The only tryptophan in this target sits in the middle of the chosen binding site, a flat greasy surface with a tyrosine and a lysine close by and arginines further out. The target is a PilZ domain-containing protein from Novosphingopyxis; PilZ domains are best known as sensors of the bacterial messenger cyclic di-GMP. The binder is a nanobody. Every structure and every outcome below was computed from predicted complexes and their interfaces, and nothing was measured.

Target sequence: MEDRETRRAQSADSRFTRREEVRIAAEIREAGGGKTKIDVLDLSVTGFRMHSLAFINPESRVYLTMPGMAPLAAQVAWTKGDYYGCHFDNPLYPAVFDHIVSRFPSLGED
Starting nanobody: QVQLVESGGGLVQPGGSLRLSCAASGFTISRYAMGWYRQAPGKQRELVARFLIGLSAYYADSVKGRFTISGDNAKNTVYLQMNSLKPEDTAVYYCNANRLVGFDPPELLEYWGQGTQVTVSS

Predicted starting complex, target first:
């Protein structure tokens, strides 16, 4: 149960909890495996959600490569249908996060 | 109300072509993973093609190079172009739309059409 004090504290730190919709054609490499094309659909400083055309082992470590960026280590945290939730090994700097979301906005609203 | 309505099925000779349409209403197809599944008599339903419009597409090995999934955002319609049809392509073809919504926990939102029959027979 949240109250106003809890909400204010969370808002003060919202840069680390902010999640933005994106639309990024990217690649995933499983540790010891080949590359798979995927689509990143939302992003935060701590993780991302993706849609994958191929199966990715839900217990695997993966490396996400977005256009023009170095690979980012992450782990698959959960799966639901063809969607995967992933957690970065090292959180993104807020400035890097802001750059990515400005470069790859979603196609629009529901 | 959400609807997916397939059309374009029919009887065709081996080697022929058909174009299936899936007209969507109640949501915008560009926000969903859109796909075609098929089910032959006595068999499990199988994924044929799936994509997010403008991004990646997946095809089952049995249809690669013969089938093409595409979309028209203006008509809110997804297509399956089926070329070089074979008797083993005979099935009811279903349109599917799905999207992950919400955070902690996320929920899968999924819609199916009623299907359209494709029969490939001499």
């Amino acid at each position: 149960m949240e109250d106003r004090e809890t909400r204010r504290a969370q808002s003060a730190d919202s840069r680390f909890t902010r999640r933005e919709e994106v639309r990024i054609a990217a690649e995933i490499r499983e540790a010891g495996g080949g590359k798979t094309k995927i689509d990143v659909l939302d992003l935060s400083v701590t993780g991302f959600r993706m849609h994958s055309l191929a199966f990715i082992n839900p217990e695997s470590r993966v490396y996400l490569t977005m256009p023009g960026m170095a690979p980012l280590a992450a782990q698959v945290a959960w799966t639901k249908g063809d969607y995967y939730g992933c957690h970065f090994d090292n959180p993104l700097y807020p400035a890097v996060f802001d750059h990515i979301v400005s470069r790859f906005p979603s196609l629009g609203e529901d | 109300q959400v609807q997916l309505v397939e059309s374009g099925g029919g009887l065709v000779q081996p080697g022929g072509s058909l174009r299936l349409s899936c007209a969507a209403s109640g949501f915008t197809i560009s926000r969903y993973a859109m796909g075609w599944y098929r089910q032959a008599p006595g068999k499990q339903r199988e994924l044929v093609a799936r994509f997010l419009i403008g991004l990646s597409a997946y095809y089952a090995d049995s249809v690669k190079g013969r089938f093409t999934i595409s979309g028209d955002n203006a008509k809110n319609t997804v297509y399956l172009q089926m070329n070089s049809l074979k008797p083993e392509d005979t099935a009811v073809y279903y349109c599917n739309a799905n999207r992950l919504v919400g955070f902690d926990p996320p929920e899968l939102l999924e819609y199916w059409g009623q299907g359209t029959q494709v029969t490939v027979s001499s």

Numbering runs sequentially along each chain, so it will not match standard antibody schemes. On the target, Trp78, Lys80 and Tyr83 form one patch, Asp39, Leu41 and His51 another, and Arg19, Arg23 and Arg49 bring positive charge, with Glu21 and Asp82 as acidic counterweights. In the starting model, the binder's CDR3 laid Leu100 and Leu108 on the Trp78 patch, paired Arg99 with Glu21 and set Phe103 against Arg19 and Arg49. CDR2 placed Leu52 on Asp39 and His51, and Leu55 on Arg23 and Asp39. This was the first baseline.

Trial 1 combined R31K in CDR1 with L52Y in CDR2. It ranked level with the baseline, which stayed. Arg31 had paired with the target's Asp110; Lys31 paired with Glu21 instead. Tyr52 gave up Asp39 but reached Arg23, Leu41 and Tyr83. Backbone hydrogen bonds from Ser30 and Ile53 to Arg23 disappeared, so gains and losses probably offset each other.

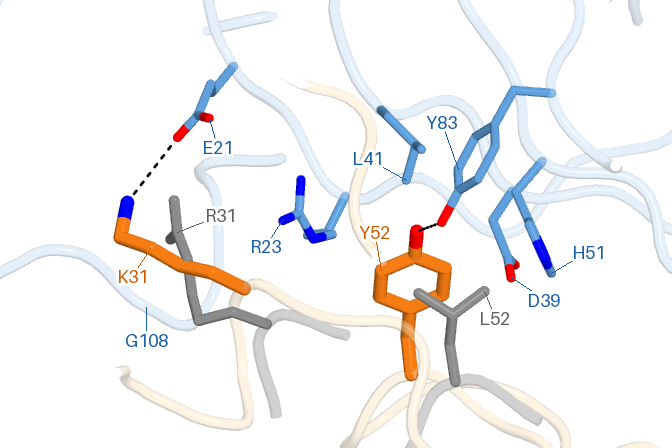
R31K and L52Y, with the old side chains in gray, the new ones in orange and target residues including Glu21, Leu41, His51 and Tyr83 in blue. In every panel, a dashed line is a polar contact in that particular model; the text goes by what most predictions agree on, which may be fewer bonds.

Trial 2 was L108T, near the end of CDR3. It was expected to be a weaker binder, and the baseline was kept. Leu108 had rested on Lys80 and Tyr83. The model could not place Thr108 reliably, so its contacts can't be read; a smaller, more polar side chain probably covers that patch less well.

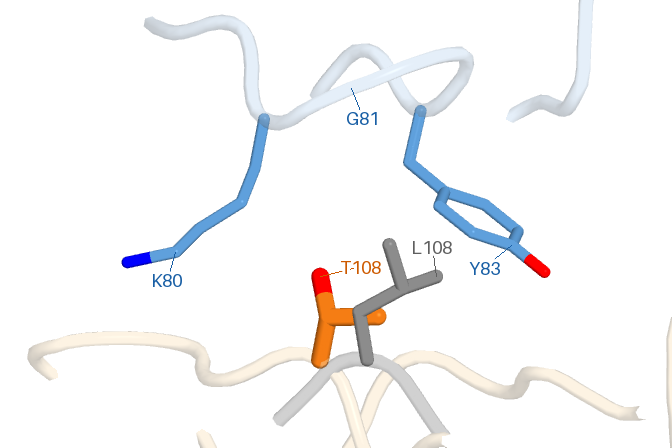
L108T, shown with the target's Lys80, Gly81 and Tyr83.

Trial 3 tried L108E at the same position. This too was a predicted loss, and the baseline stood. A glutamate might have been expected to pair with Lys80, but again no reliable placement emerged. The likely cost is a charged group replacing a greasy one beside Tyr83.

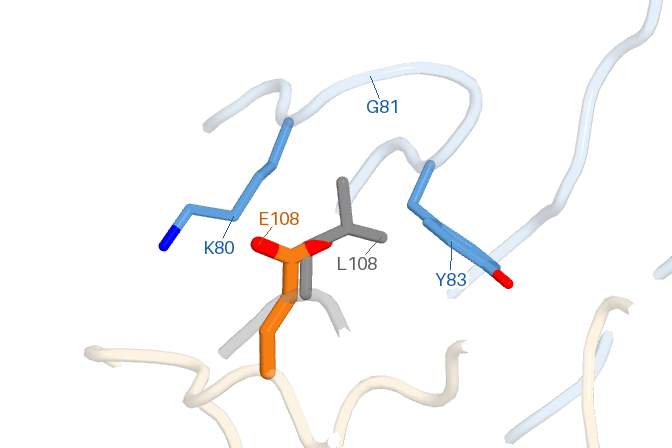
L108E, shown with the target's Lys80, Gly81 and Tyr83.

Trial 4 paired two CDR3 swaps, G102H and D104N. Predicted affinity was essentially unchanged, and the baseline remained. Gly102 had made a backbone hydrogen bond to Arg49; His102 turned to Asp42 instead. Residue 104 had no steady target contact before or after, while Phe103 lost its packing on Arg19. The new bond may have roughly paid for what was lost.

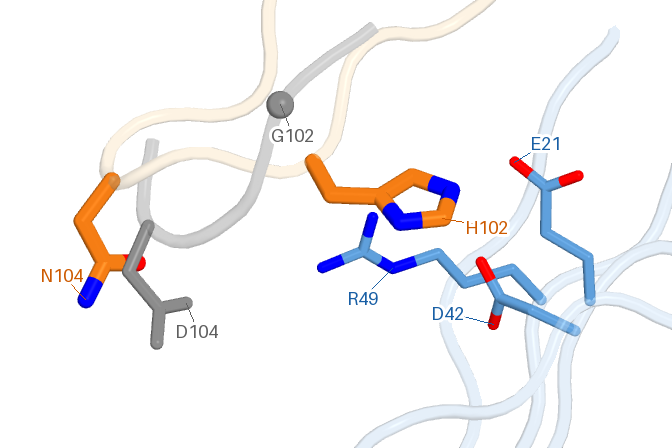
G102H and D104N, shown with the target's Glu21, Asp42 and Arg49.

Trial 5 paired L52I in CDR2 with N98T in CDR3. It was predicted to bind more tightly and became the new baseline. Ile52 kept Asp39 and His51 and added Leu41, a natural match for a greasy side chain. Thr98 kept Asn98's hydrogen bonds to Tyr83 but not its packing there. The two swaps were not separated, so the gain belongs to the pair.

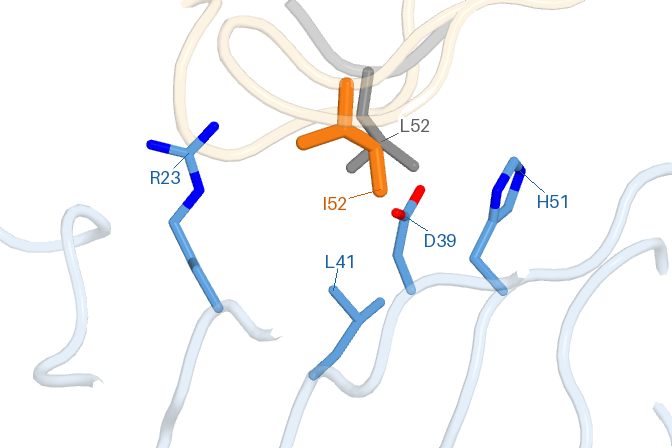
L52I, shown with the target's Arg23, Asp39, Leu41 and His51.

Trial 6 made R31K alone, in CDR1. It ranked about even, and the baseline did not move. Arg31 had hydrogen-bonded to the backbone of Gly108, whereas Lys31 only grazed Gly108 and Glu109. That contact apparently mattered little to the prediction.

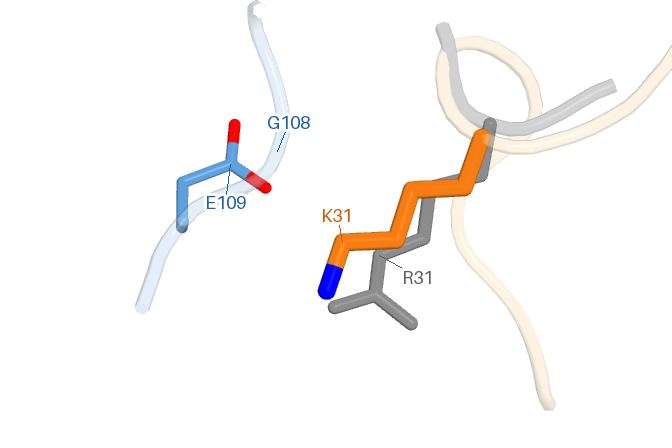
R31K, shown with the target's Gly108 and Glu109.

Trial 7 was T98P in CDR3. No real change in affinity was predicted, and the baseline was retained. Pro98 kept the backbone hydrogen bond to Tyr83 and packed on its ring, but proline has no hydroxyl to replace threonine's side-chain bond. New contacts from Arg31, Ala33 and Pro105 may have made up the difference.

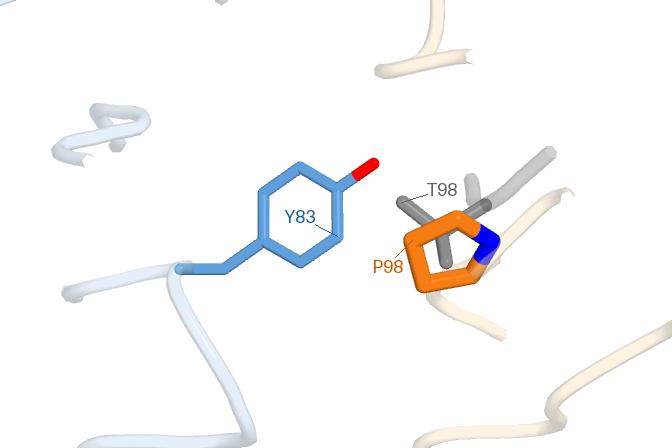
T98P, shown with the target's Tyr83.

Trial 8 joined R50H and G54S in CDR2 with L108I in CDR3. The trio was expected to reduce affinity, and the baseline held. Arg50 had paired with Asp82; His50 packed on His51 and Leu53 without that salt bridge, a plausible part of the cost. Ser54 made no steady contact, Ile108 still covered Lys80 and Tyr83, and Ile52 lost Leu41. The blame can't be divided among the swaps.

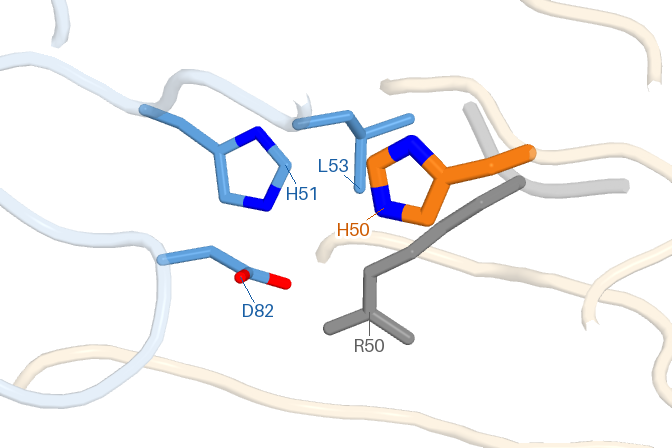
R50H, shown with the target's His51, Leu53 and Asp82.

Trial 9 was F103E in CDR3. It ranked better and became the new baseline. Phe103 had packed on Arg19 and Arg49; Glu103 formed a salt bridge with Arg19. Next to it, Asp104 gained a salt bridge with Arg49 and a hydrogen bond to Trp78, along with packing on that ring. Negative charge probably suits this arginine-rich edge better than an aromatic ring does.

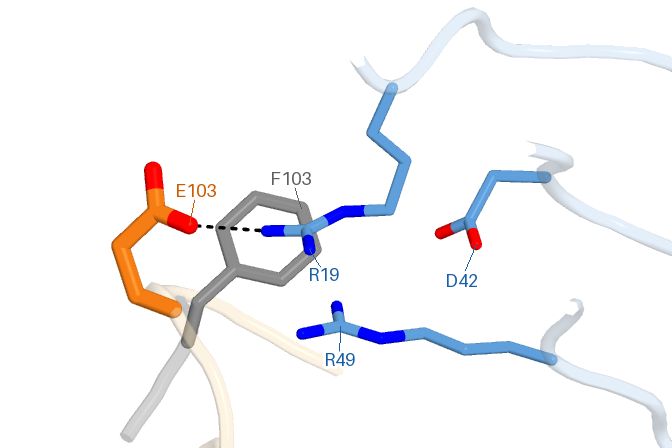
F103E, shown with the target's Arg19, Asp42 and Arg49.

Trial 10 brought together L55F in CDR2 and T98P and D104H in CDR3. A large predicted loss followed, and the baseline stayed. None of the new side chains could be placed with confidence. In the baseline, Leu55 packed on Arg23, Ala25 and Asp39, Thr98 held Tyr83, and Asp104 held Arg49 and Trp78. Giving up the acid facing Arg49 is a likely contributor, though the trial can't isolate it.

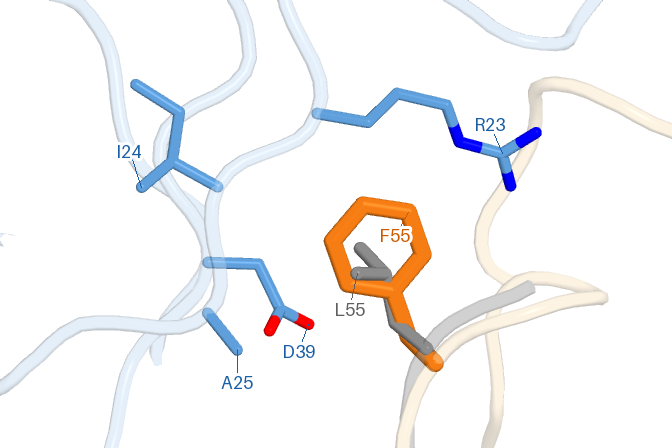
L55F laid onto the earlier design's pose, shown with the target's Arg23, Ile24, Ala25 and Asp39.

Trial 11 was L100V in CDR3. It was expected to be a stronger binder and was carried forward as the baseline. Leu100 had packed on Trp78 and Tyr83, while the shorter Val100 packed only on Tyr83. The listed contacts shrank, so they don't explain the gain.

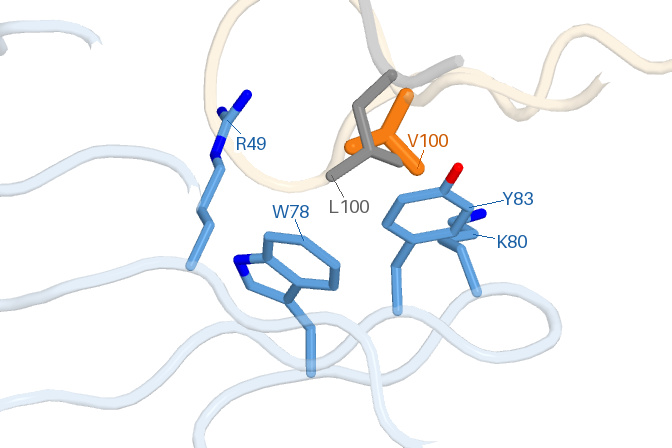
L100V, shown with the target's Arg49, Trp78, Lys80 and Tyr83.

Trial 12 was G102R in CDR3. It was predicted to bind more weakly, and the baseline was unchanged. Gly102's backbone hydrogen bond to Arg49 was lost, and Arg102 made only faint contact there. Asp104 let go of both Arg49 and Trp78, although Val100 picked up contacts with each. Placing a second positive charge near Arg49 probably caused repulsion.

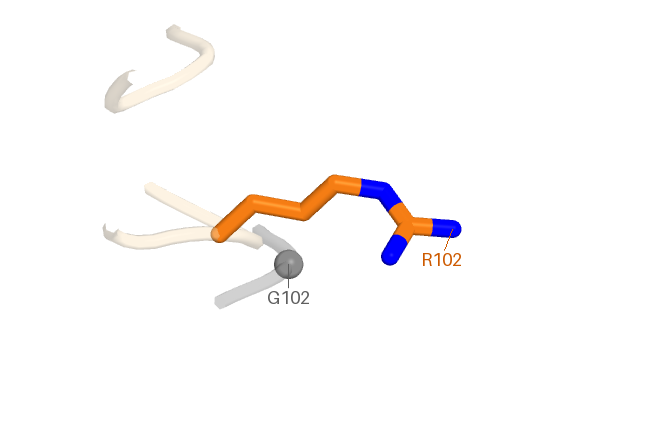
G102R, with no target residue close enough to be drawn.

Trial 13 combined S30N and R31K in CDR1 with I53W in CDR2. It ranked better and became the new baseline. Lys31 kept Arg31's salt bridge with Glu21. Asn30 lost the backbone hydrogen bond to Arg23 that Ser30 had made, while Trp53 gained one and packed on Leu107, where Ile53 had made only light contact. The large aromatic surface may have helped, but the three swaps came as a set.

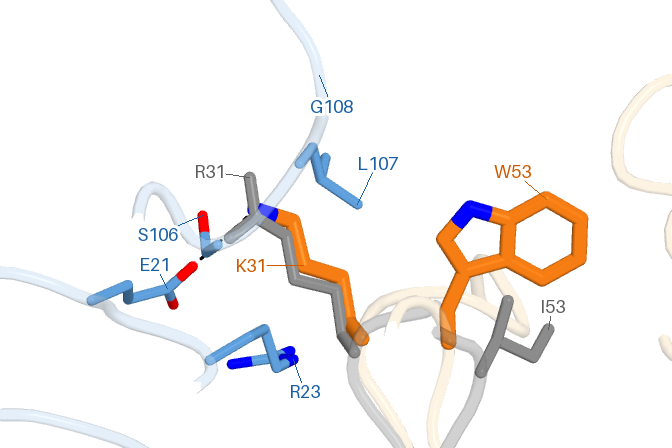
R31K and I53W, shown with the target's Glu21, Arg23, Ser106, Leu107 and Gly108.

Trial 14 was N30R in CDR1. Predicted affinity held steady, and so did the baseline. Arg30 hydrogen-bonded to the backbone of Leu107 and packed on it, where Asn30 had only brushed past. The extra contact brought no predicted benefit, perhaps because it lies at the rim.

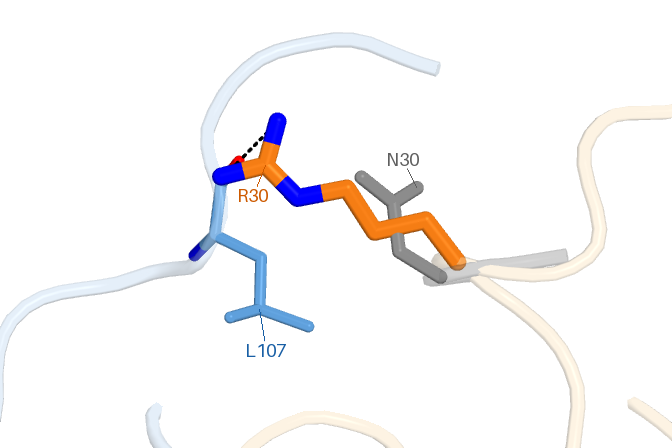
N30R, shown with the target's Leu107.

Trial 15 was T98H in CDR3. It was a predicted loss, and the baseline was kept. His98 retained Thr98's hydrogen bonds and packing on Tyr83, while Leu108 lost its contact with Lys80. That explains the result only in part; the bulkier ring may have disturbed its surroundings.

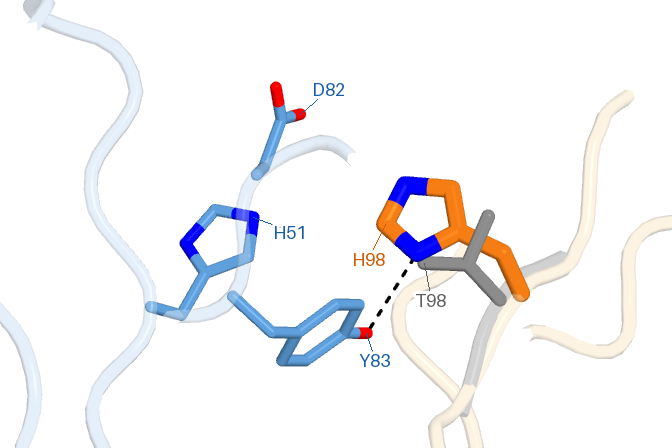
T98H, shown with the target's His51, Asp82 and Tyr83.

Trial 16 grouped I52N and L55F in CDR2 with E103L in CDR3. Together they were expected to reduce affinity, and the baseline stood. Asn52 exchanged packing on Leu41 and His51 for hydrogen bonds to Asp39 and His51. Phe55 kept its neighbors and added Leu41. Leu103 packed on Arg19, but Asp104 lost its salt bridges with Arg19 and Arg49 and its hydrogen bond to Trp78. Those lost charge pairs are a likely factor, not a proven one.

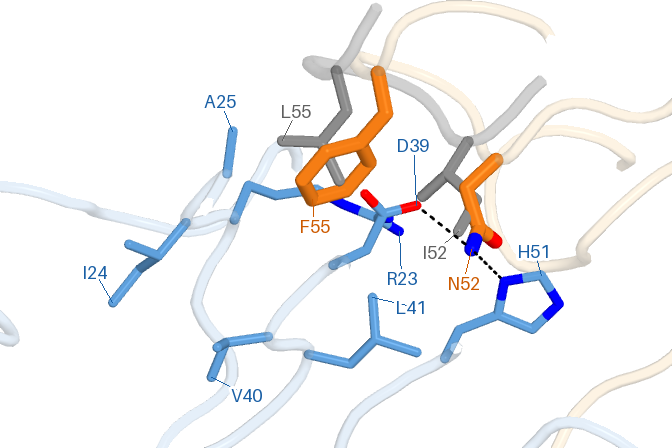
L55F and I52N, shown with target residues including Arg23, Asp39, Leu41 and His51.

Trial 17 put L55Y in CDR2 together with V100I and D104L in CDR3. It ranked far worse, and the baseline remained. Tyr55 kept Leu55's packing and added hydrogen bonds to the backbone of Ile24 and Val40, and Ile100 spread over Trp78, Lys80 and Tyr83. Leu104, however, merely grazed Trp78 and could not pair with Arg19 or Arg49. The whole binding pose shifted, so no single swap can be blamed, though the lost acid is a reasonable suspect.

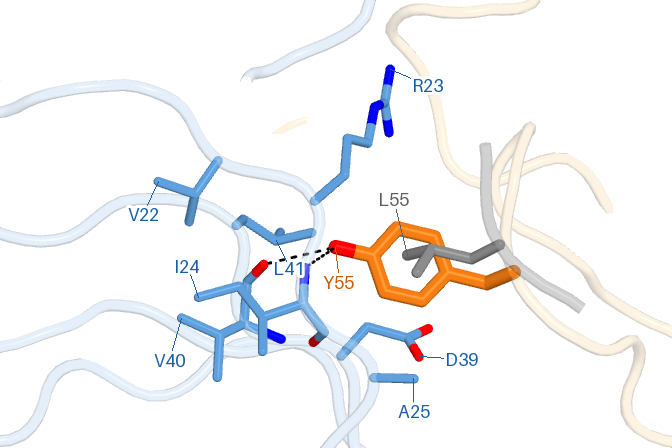
L55Y, shown with target residues including Arg23, Ile24, Ala25, Asp39 and Val40.

Trial 18 was R99P in CDR3. The predicted loss was large, and the baseline stayed in place. Arg99 had formed a salt bridge with Glu21, which an uncharged proline cannot do. Pro99 had no dependable placement, so its own contacts remain unknown.

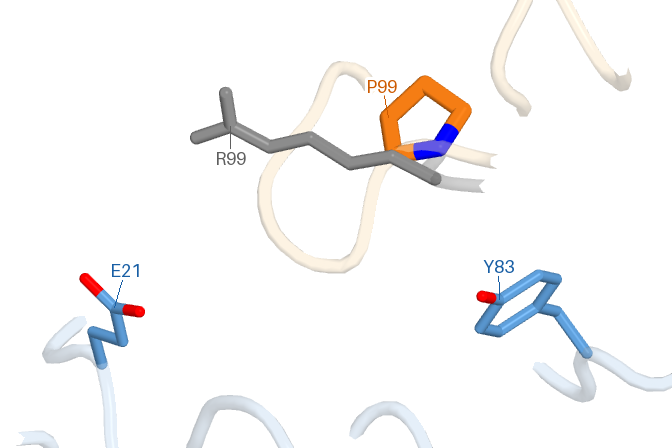
R99P, shown with the target's Glu21 and Tyr83.

Trial 19 coupled T98Q and P106Q, both in CDR3. The pair was expected to be a weaker binder, and the baseline was not replaced. Gln98 kept the backbone hydrogen bond to Tyr83 but turned its side chain to Asp82. Gln106 swapped Arg49 for Lys80. Glu103 took up salt bridges with Arg19 and Arg49 as Asp104 lost its own, along with its hydrogen bond to Trp78. Disturbing Asp104 may have cost more than the new bonds returned.

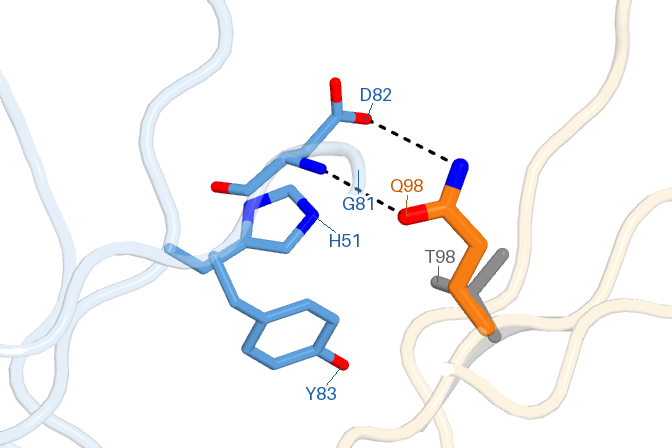
T98Q, shown with the target's His51, Gly81, Asp82 and Tyr83.

The best design overall was therefore the one from trial 13, carrying S30N, R31K, L52I, I53W, N98T, L100V and F103E. It ranked far better than the start, with a confidently predicted interface.

Final design: QVQLVESGGGLVQPGGSLRLSCAASGFTINKYAMGWYRQAPGKQRELVARFIWGLSAYYADSVKGRFTISGDNAKNTVYLQMNSLKPEDTAVYYCNATRVVGEDPPELLEYWGQGTQVTVSS

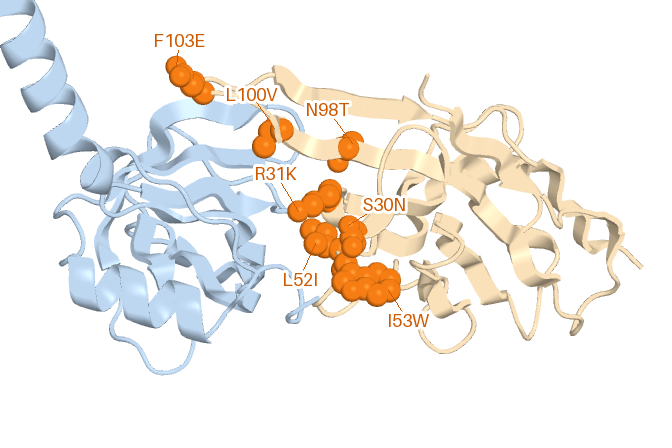
The whole final complex, with the target in pale blue, the binder in pale orange and the side chains that differ from the start as orange spheres.

For this target, the predictions favor a CDR3 that is greasy at one end and acidic in the middle. Position 108 wants leucine on Lys80 and Tyr83: threonine and glutamate each lost, and isoleucine appeared only in a losing trio. Position 99 wants arginine for Glu21, and proline there was very costly. Position 98 suits a small residue that holds Tyr83; threonine and proline ranked level, while histidine lost, as did glutamine alongside P106Q. At 100, valine beat leucine for reasons the contacts don't show.

Facing Arg19 and Arg49, glutamate at 103 was a clear predicted gain. Aspartate at 104 looks valuable once it engages them, although its replacements were never tested alone. Glycine at 102 is the safer choice, since arginine lost there.

In CDR2, greasy side chains are favored at 52 and 55, and tryptophan at 53 looks promising, but the evidence comes from combined swaps. Positions 30 and 31 tolerated change. The main things to avoid are extra positive charge beside Arg49, polar or charged replacements for Leu108, and the loss of Arg99.